User: A tyrosine sits on a helix at this site, with a methionine and a phenylalanine on nearby strands. The target is a Fur family ferric uptake regulator from Caldicellulosiruptor.

Target sequence: MNDINLLKEDLEKRGIKPSLIRIKVYEYLKKHRTHPTAEEVYLNLSKEIPTLSKTSVYNTLSLFVEKGLVQMLTIEENIARFDADTSVHGHFQCKVCCKIYDFLVEKESIQSYLDKNFDVEEIYVYYKGVCPYCKNKSLS

Starting minibinder, 94 residues: QMYLDLRETDDEVNVHVFIYDRDRDDDDRDDDGVALRLEYRIPGNQRAMRRVLREVEREIRRRLPRGHRYRVIIFAFGDDDGPYGFAPIDVRNR

Folding the sequences together gives this model.
């Protein structure tokens, strides 16, 4: 359970003026580590906020990405997904069940492959394959 | 040159464009650091999307300070169904 005051502080640290919608979207992303689309965020929050619009959700997510509060995942070609964990880490997508998994990466190791004179601003690590659960089904 | 790979559909799509000035402090803005916000409703095909992107480039040149860097975030979506495209695009207004 996320403390509302901690959510508000995180928004303010990034220069984002708190609002009910902004707090609720951020809370949803932190609570549900499912890498949701904007549509999924909208459908879930509209149950609590009947007057919520898709436009409000897209505005909020766009602001969060710009301010660095949330990252946008591009592992799927035409679908933006959102992750409140902005640390450098990896994402694996199963080609069978389509679930996206987080995994840890060593940032310093990845950066060592590149000349230090390059100014690296963003790092993305994406894997695609078959997850253990889908692989085990084929073995049984 | 701006590009967005649209998942095509026979329906119209909504295109929302959020433009942020990477070279300006937020103190002079009305709200949330958005330098320009544009909305379009287009046929769901790549030709129509390319026209929108050219119009966005024209609006940046016409309305926004020269020499600044901008982050352009674009979403394409339907009224009742999921996303048809997105792009984050970095541009400089010459």
């Amino acid at each position: 359970m996320n403390d509302i005051n901690l959510l508000k502080e995180d928004l303010e640290k990034r220069g984002i003026k708190p609002s009910l919608i902004r707090i609720k979207v951020y809370e949803y992303l932190k609570k549900h580590r499912t890498h949701p689309t904007a549509e999924e965020v909208y459908l879930n929050l509209s149950k609590e906020i009947p007057t919520l619009s898709k436009t409000s959700v897209y505005n909020t997510l766009s602001l969060f990405v710009e301010k660095g509060l949330v990252q946008m995942l591009t592992i799927e070609e035409n679908i933006a997904r959102f992750d409140a964990d902005t640390s450098v880490h990896g994402h694996f997508q199963c080609k069978v069940c389509c679930k996206i998994y987080d995994f840890l990466v060593e940032k310093e190791s990845i950066q060592s492959y590149l000349d230090k004179n390059f100014d690296v601003e963003e790092i993305y690590v994406y894997y695609k394959g078959v997850c253990p659960y889908c692989k085990n089904k084929s073995l049984s | 040159q701006m590009y967005l790979d649209l998942r095509e559909t026979d329906d119209e799509v909504n295109v929302h464009v959020f433009i942020y000035d990477r070279d300006r402090d937020d103190d002079d803005r009305d709200d949330d650091g958005v330098a320009l916000r544009l909305e379009y409703r287009i046929p769901g095909n790549q030709r129509a999307m390319r026209r929108v992107l050219r119009e966005v480039e024209r609006e940046i040149r016409r309305r926004l300070p020269r020499g600044h860097r901008y982050r352009v975030i674009i979403f394409a979506f339907g009224d009742d169904d999921g996303p048809y495209g997105f792009a984050p695009i970095d541009v400089r207004n010459r």

How should I read comparisons between variants of this binder?

Advisor: Every structure and binding effect here is inferred by computation, and none is measured. Each round compares one swap in the binder with the baseline, the best design so far.

User: What does P83H do?

Advisor: P83H weakens predicted binding, so proline stays. Binder P83 lies in a loop against target I79. The histidine variant cannot be placed reliably, which leaves the cause uncertain.

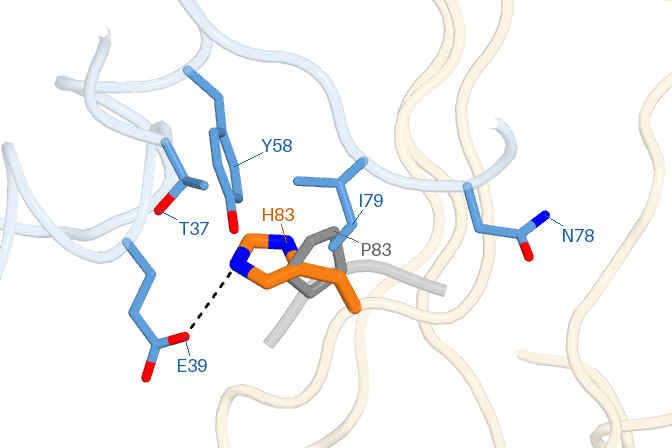
P83H near target Y58 and I79, with the old side chain gray, the new one orange and target residues blue. Here and below, any dashes link polar atoms that lie close in one sampled model; the description keeps to bonds found in a majority of the models.

User: And Y20H?

Advisor: Y20H is inferior by the score and is dropped. On the binder's first strand, Y20 hydrogen bonds to target S62 and the L63 backbone, and rests against E66. Histidine may be too short to do the same, but its modelled position is unreliable.

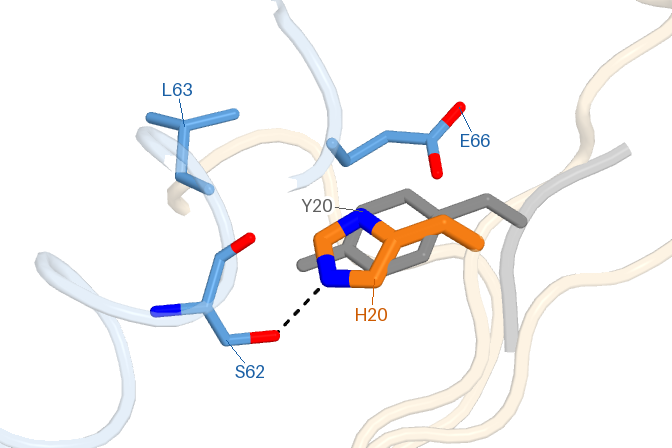
Y20H beside target S62, L63 and E66.

User: How does F86A fare?

Advisor: Predicted binding is much stronger, and F86A enters the baseline. On the fourth strand, phenylalanine contacts target M72, T74, I79 and A80, while alanine keeps only A80. The contacts alone don't explain the gain, though the ring may crowd this surface.

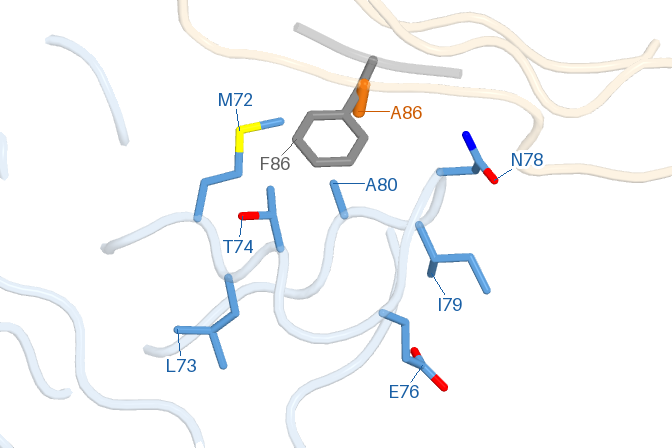
F86A with target M72, T74, I79 and A80.

User: What about reversing a charge with R71E?

Advisor: R71E is expected to reduce affinity sharply, so arginine remains. This third-strand residue forms a salt bridge with target E122. Glutamate gives that up and sits near target E66, probably replacing attraction with repulsion.

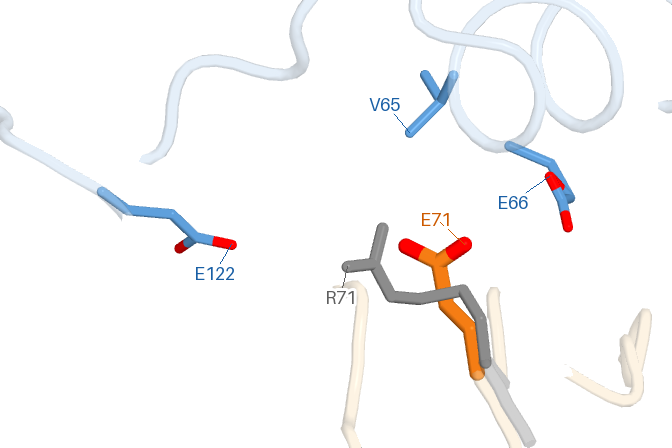
R71E with target V65, E66 and E122.

User: What happens with I73V?

Advisor: I73V is far inferior by the score and is set aside. On the third strand, isoleucine touches target S62 and V65, whereas valine reaches only S62. The missing methyl group seems to matter for filling the space beside that helix.

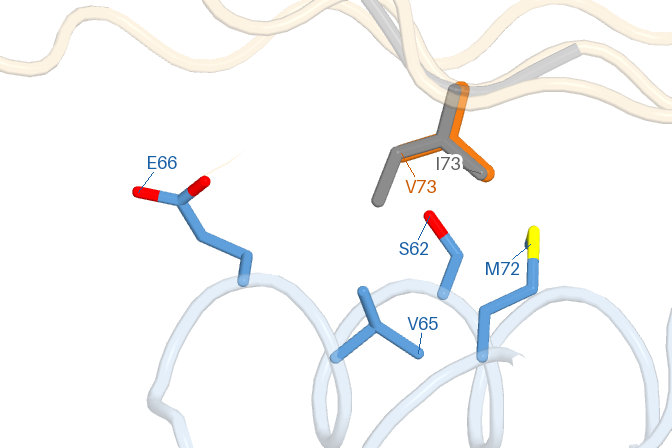
I73V near target S62, V65 and E66.

User: And Y84Q, on the fourth strand?

Advisor: Predicted binding is weaker with Y84Q, so the baseline holds. Both residues only graze target N78, but binder G78 loses its backbone hydrogen bond to target K54. Tyrosine may help indirectly by supporting the neighbouring loop.

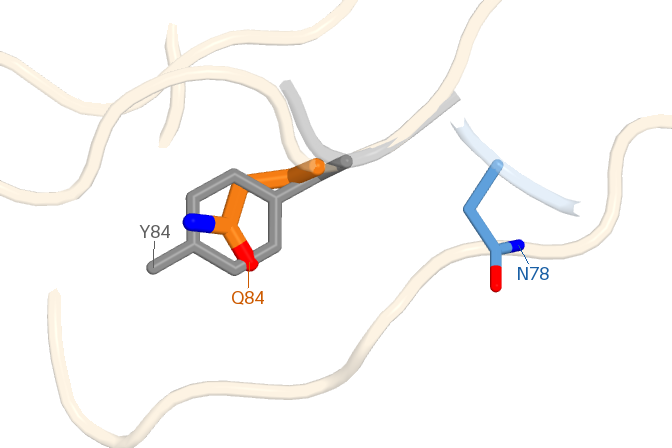
Y84Q beside target N78.

User: How does Y84N compare?

Advisor: Y84N is far inferior to the baseline by the score, and tyrosine stays. The faint contact with target N78 persists, and the bond from binder G78 to target K54 disappears again. Both amides may support the loop poorly, though the contacts don't show why asparagine costs more.

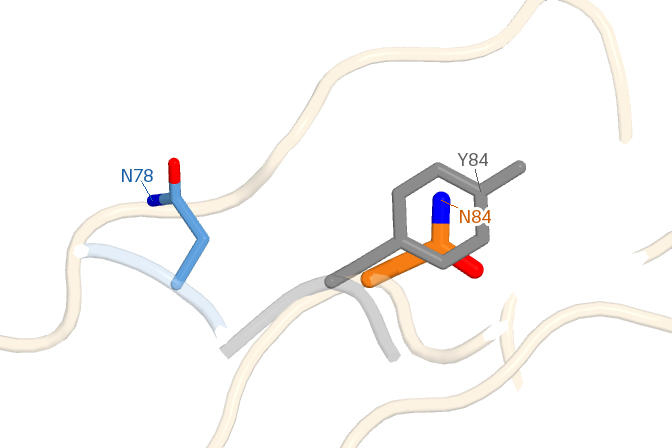
Y84N beside target N78.

User: What comes of F18N?

Advisor: F18N is expected to enhance affinity and joins F86A in the baseline. On the first strand, phenylalanine lies against target Y58, N59 and S62. Asparagine still touches S62 and hydrogen bonds to both N59 and S62. A small amide plausibly suits these polar side chains better than a ring that cannot form such bonds.

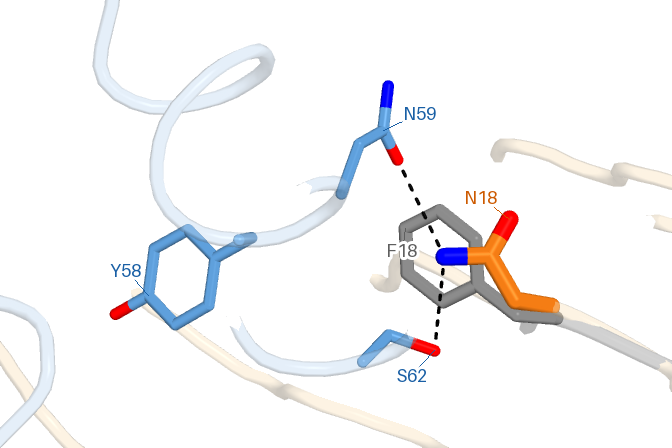
F18N with target Y58, N59 and S62.

User: What does G78L do in its loop?

Advisor: G78L makes predicted binding much weaker and is not kept. Glycine's backbone hydrogen bonds to target K54, while leucine finds no lasting partner. Binder F77 also loses contact with K54, binder D5 its backbone bond to target N78, and binder R22 its salt bridge to target E66. The loop may need a shape that glycine adopts more easily.

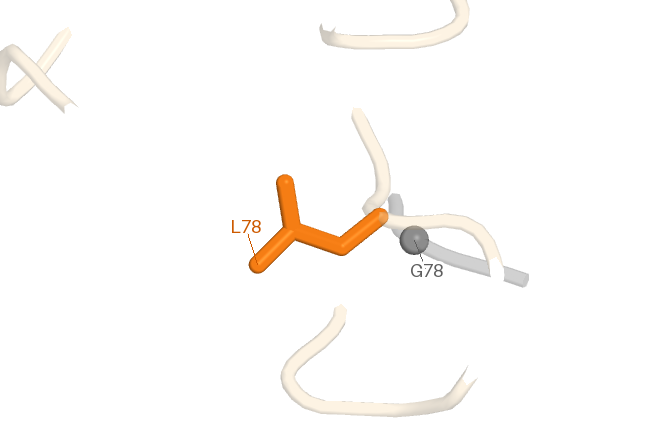
G78L, with no target residue near enough to draw.

User: And P88I?

Advisor: P88I is superior by the score and is carried forward. Both residues contact target M72 from the fourth strand, and binder A86 now reaches M72 too. Isoleucine suits strands better than proline, so it may settle this one against the nonpolar methionine.

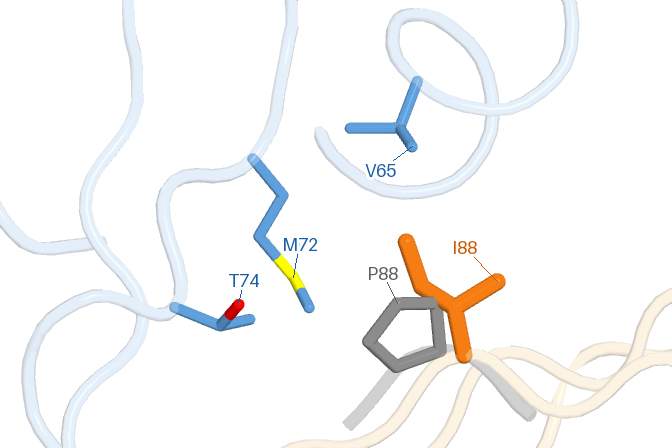
P88I near target V65, M72 and T74.

User: How does the round with P83L go?

Advisor: A large reduction in affinity is expected, so P83L is discarded. Leucine touches target A80 where proline touches I79. Binder R71 gains contact with target E66, but binder D81 meets the like-charged target E39. Binder N18, F75 and F77 also lose packing against target S62, M72 and K54, respectively. Proline's rigidity may keep the loop and its surroundings aligned.

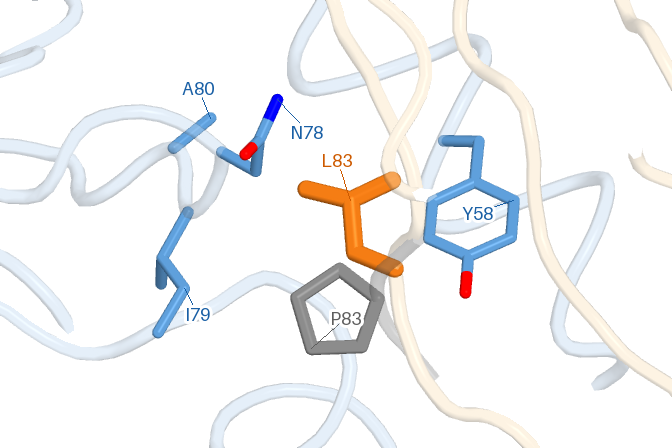
P83L with target Y58, N78, I79 and A80.

User: What about F75L?

Advisor: Predicted binding is far weaker with F75L, and phenylalanine remains. From the third strand, its ring spans target Y58, S62, M72 and F82, while leucine reaches only Y58. Binder A86 gains target A80, but binder F77, G78 and D81 all lose contacts with target K54. Leucine apparently lacks the shape to cover this patch.

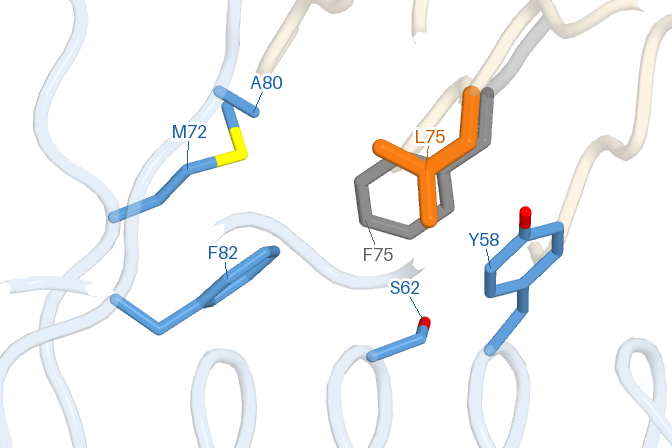
F75L among target Y58, S62, M72 and F82.

User: And H16Q, on the first strand?

Advisor: H16Q is about level by the score, so histidine is retained. Histidine rests on target T55. Glutamine lies against target Y58 and hydrogen bonds to the T55 and N59 backbones and the N59 side chain. Those bonds may only repay the cost of displacing water.

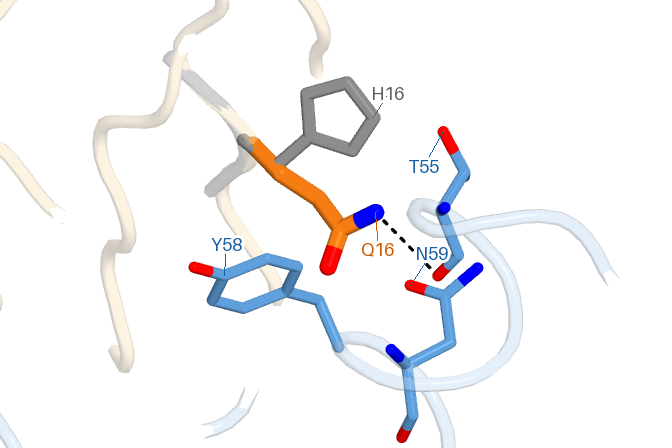
H16Q with target T55, Y58 and N59.

User: What does D5R do?

Advisor: Predicted binding is essentially unchanged, and D5R is not adopted. In this binder loop, aspartate sits near the like-charged target E77, while arginine touches it and forms a salt bridge. Both keep a backbone bond to target N78, but arginine lacks aspartate's additional hydrogen bond there. The gain and loss may cancel.

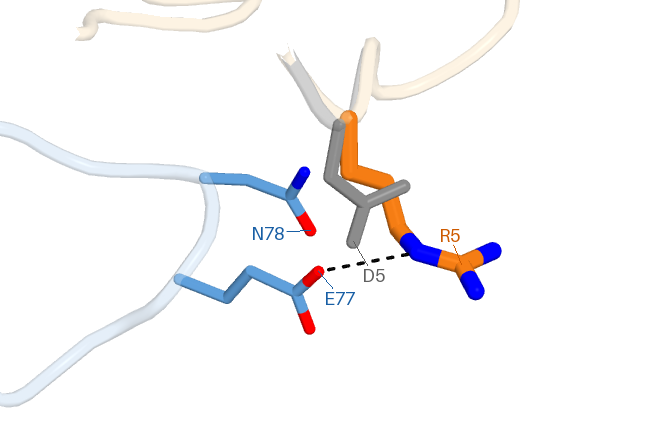
D5R beside target E77 and N78.

User: How about P83G?

Advisor: P83G is expected to reduce affinity, leaving the baseline as it is. Glycine gives up proline's contact with target I79 and merely brushes E39 and N78. Binder H16 gains a hydrogen bond to target N59 and binder A86 meets target A80, but binder D81 loses its backbone bond to target K54. This again suggests that proline shapes the loop.

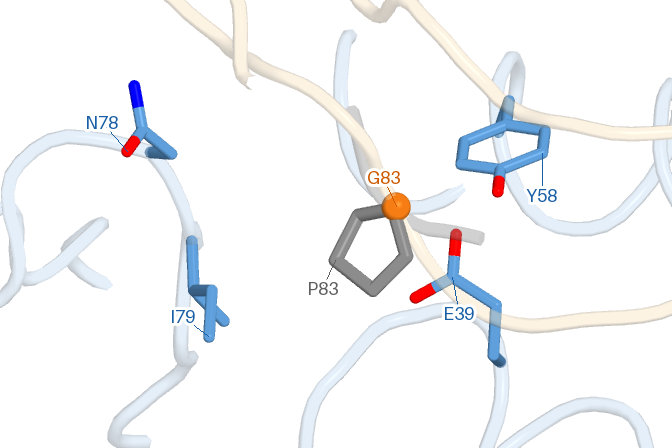
P83G near target E39, N78 and I79.

User: And F75Y?

Advisor: By the score, F75Y is far inferior, so it is left out. Tyrosine keeps target Y58 and F82 but loses S62 and M72. Binder I73 also parts from target E66, and binder A86 from target M72. The added hydroxyl may displace the ring, which together with F75L suggests a close fit for phenylalanine.

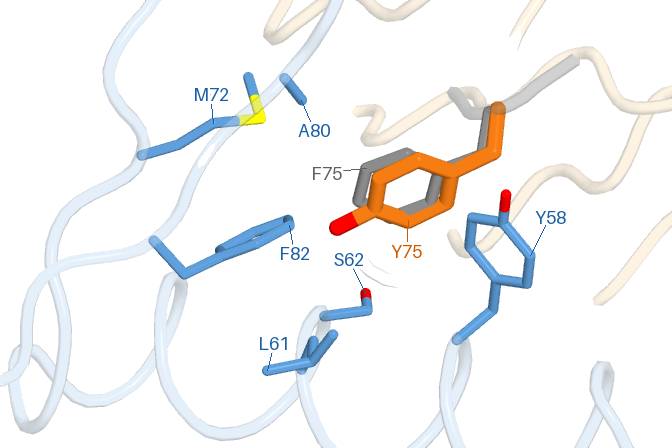
F75Y among target Y58, S62, M72 and F82.

User: Which variant ranks highest overall?

Advisor: The one carrying F18N, F86A and P88I. Its predicted binding is much stronger than the start's, and its interface is modelled with confidence.

Its sequence: QMYLDLRETDDEVNVHVNIYDRDRDDDDRDDDGVALRLEYRIPGNQRAMRRVLREVEREIRRRLPRGHRYRVIIFAFGDDDGPYGAAIIDVRNR

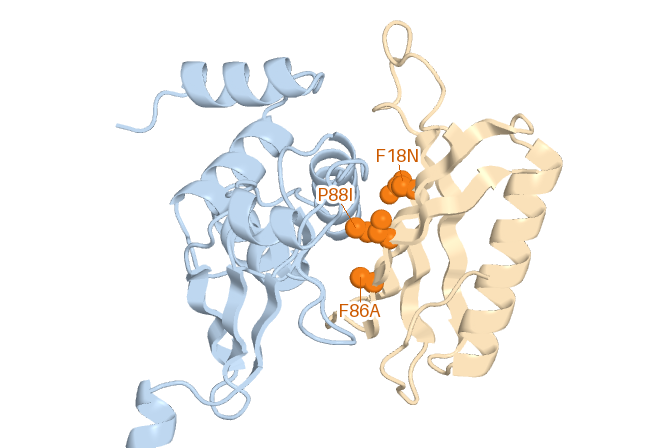
The whole complex, with the target pale blue, the binder pale orange and the side chains from F18N, F86A and P88I as orange spheres.

User: What does this target want from a binder?

Advisor: The predictions favor a closely fitted nonpolar centre: binder F75 against target Y58, M72 and F82, binder I73 against target V65, and a small A86 with a branched I88 beside target M72. Around it, they favor hydrogen bonds from binder N18 and Y20 to the target helix bearing N59 and S62, and a positive charge at binder 71 facing target E122. Binder G78, P83 and Y84 appear to support the loop whose backbone meets target K54.

They disfavor a bulky ring at binder 86, an acid at 71, shorter side chains at 20 and 73, leucine or tyrosine at 75, and disturbing that loop. Binder positions 5 and 16 tolerate the polar swaps tried, but their new contacts bring no predicted gain.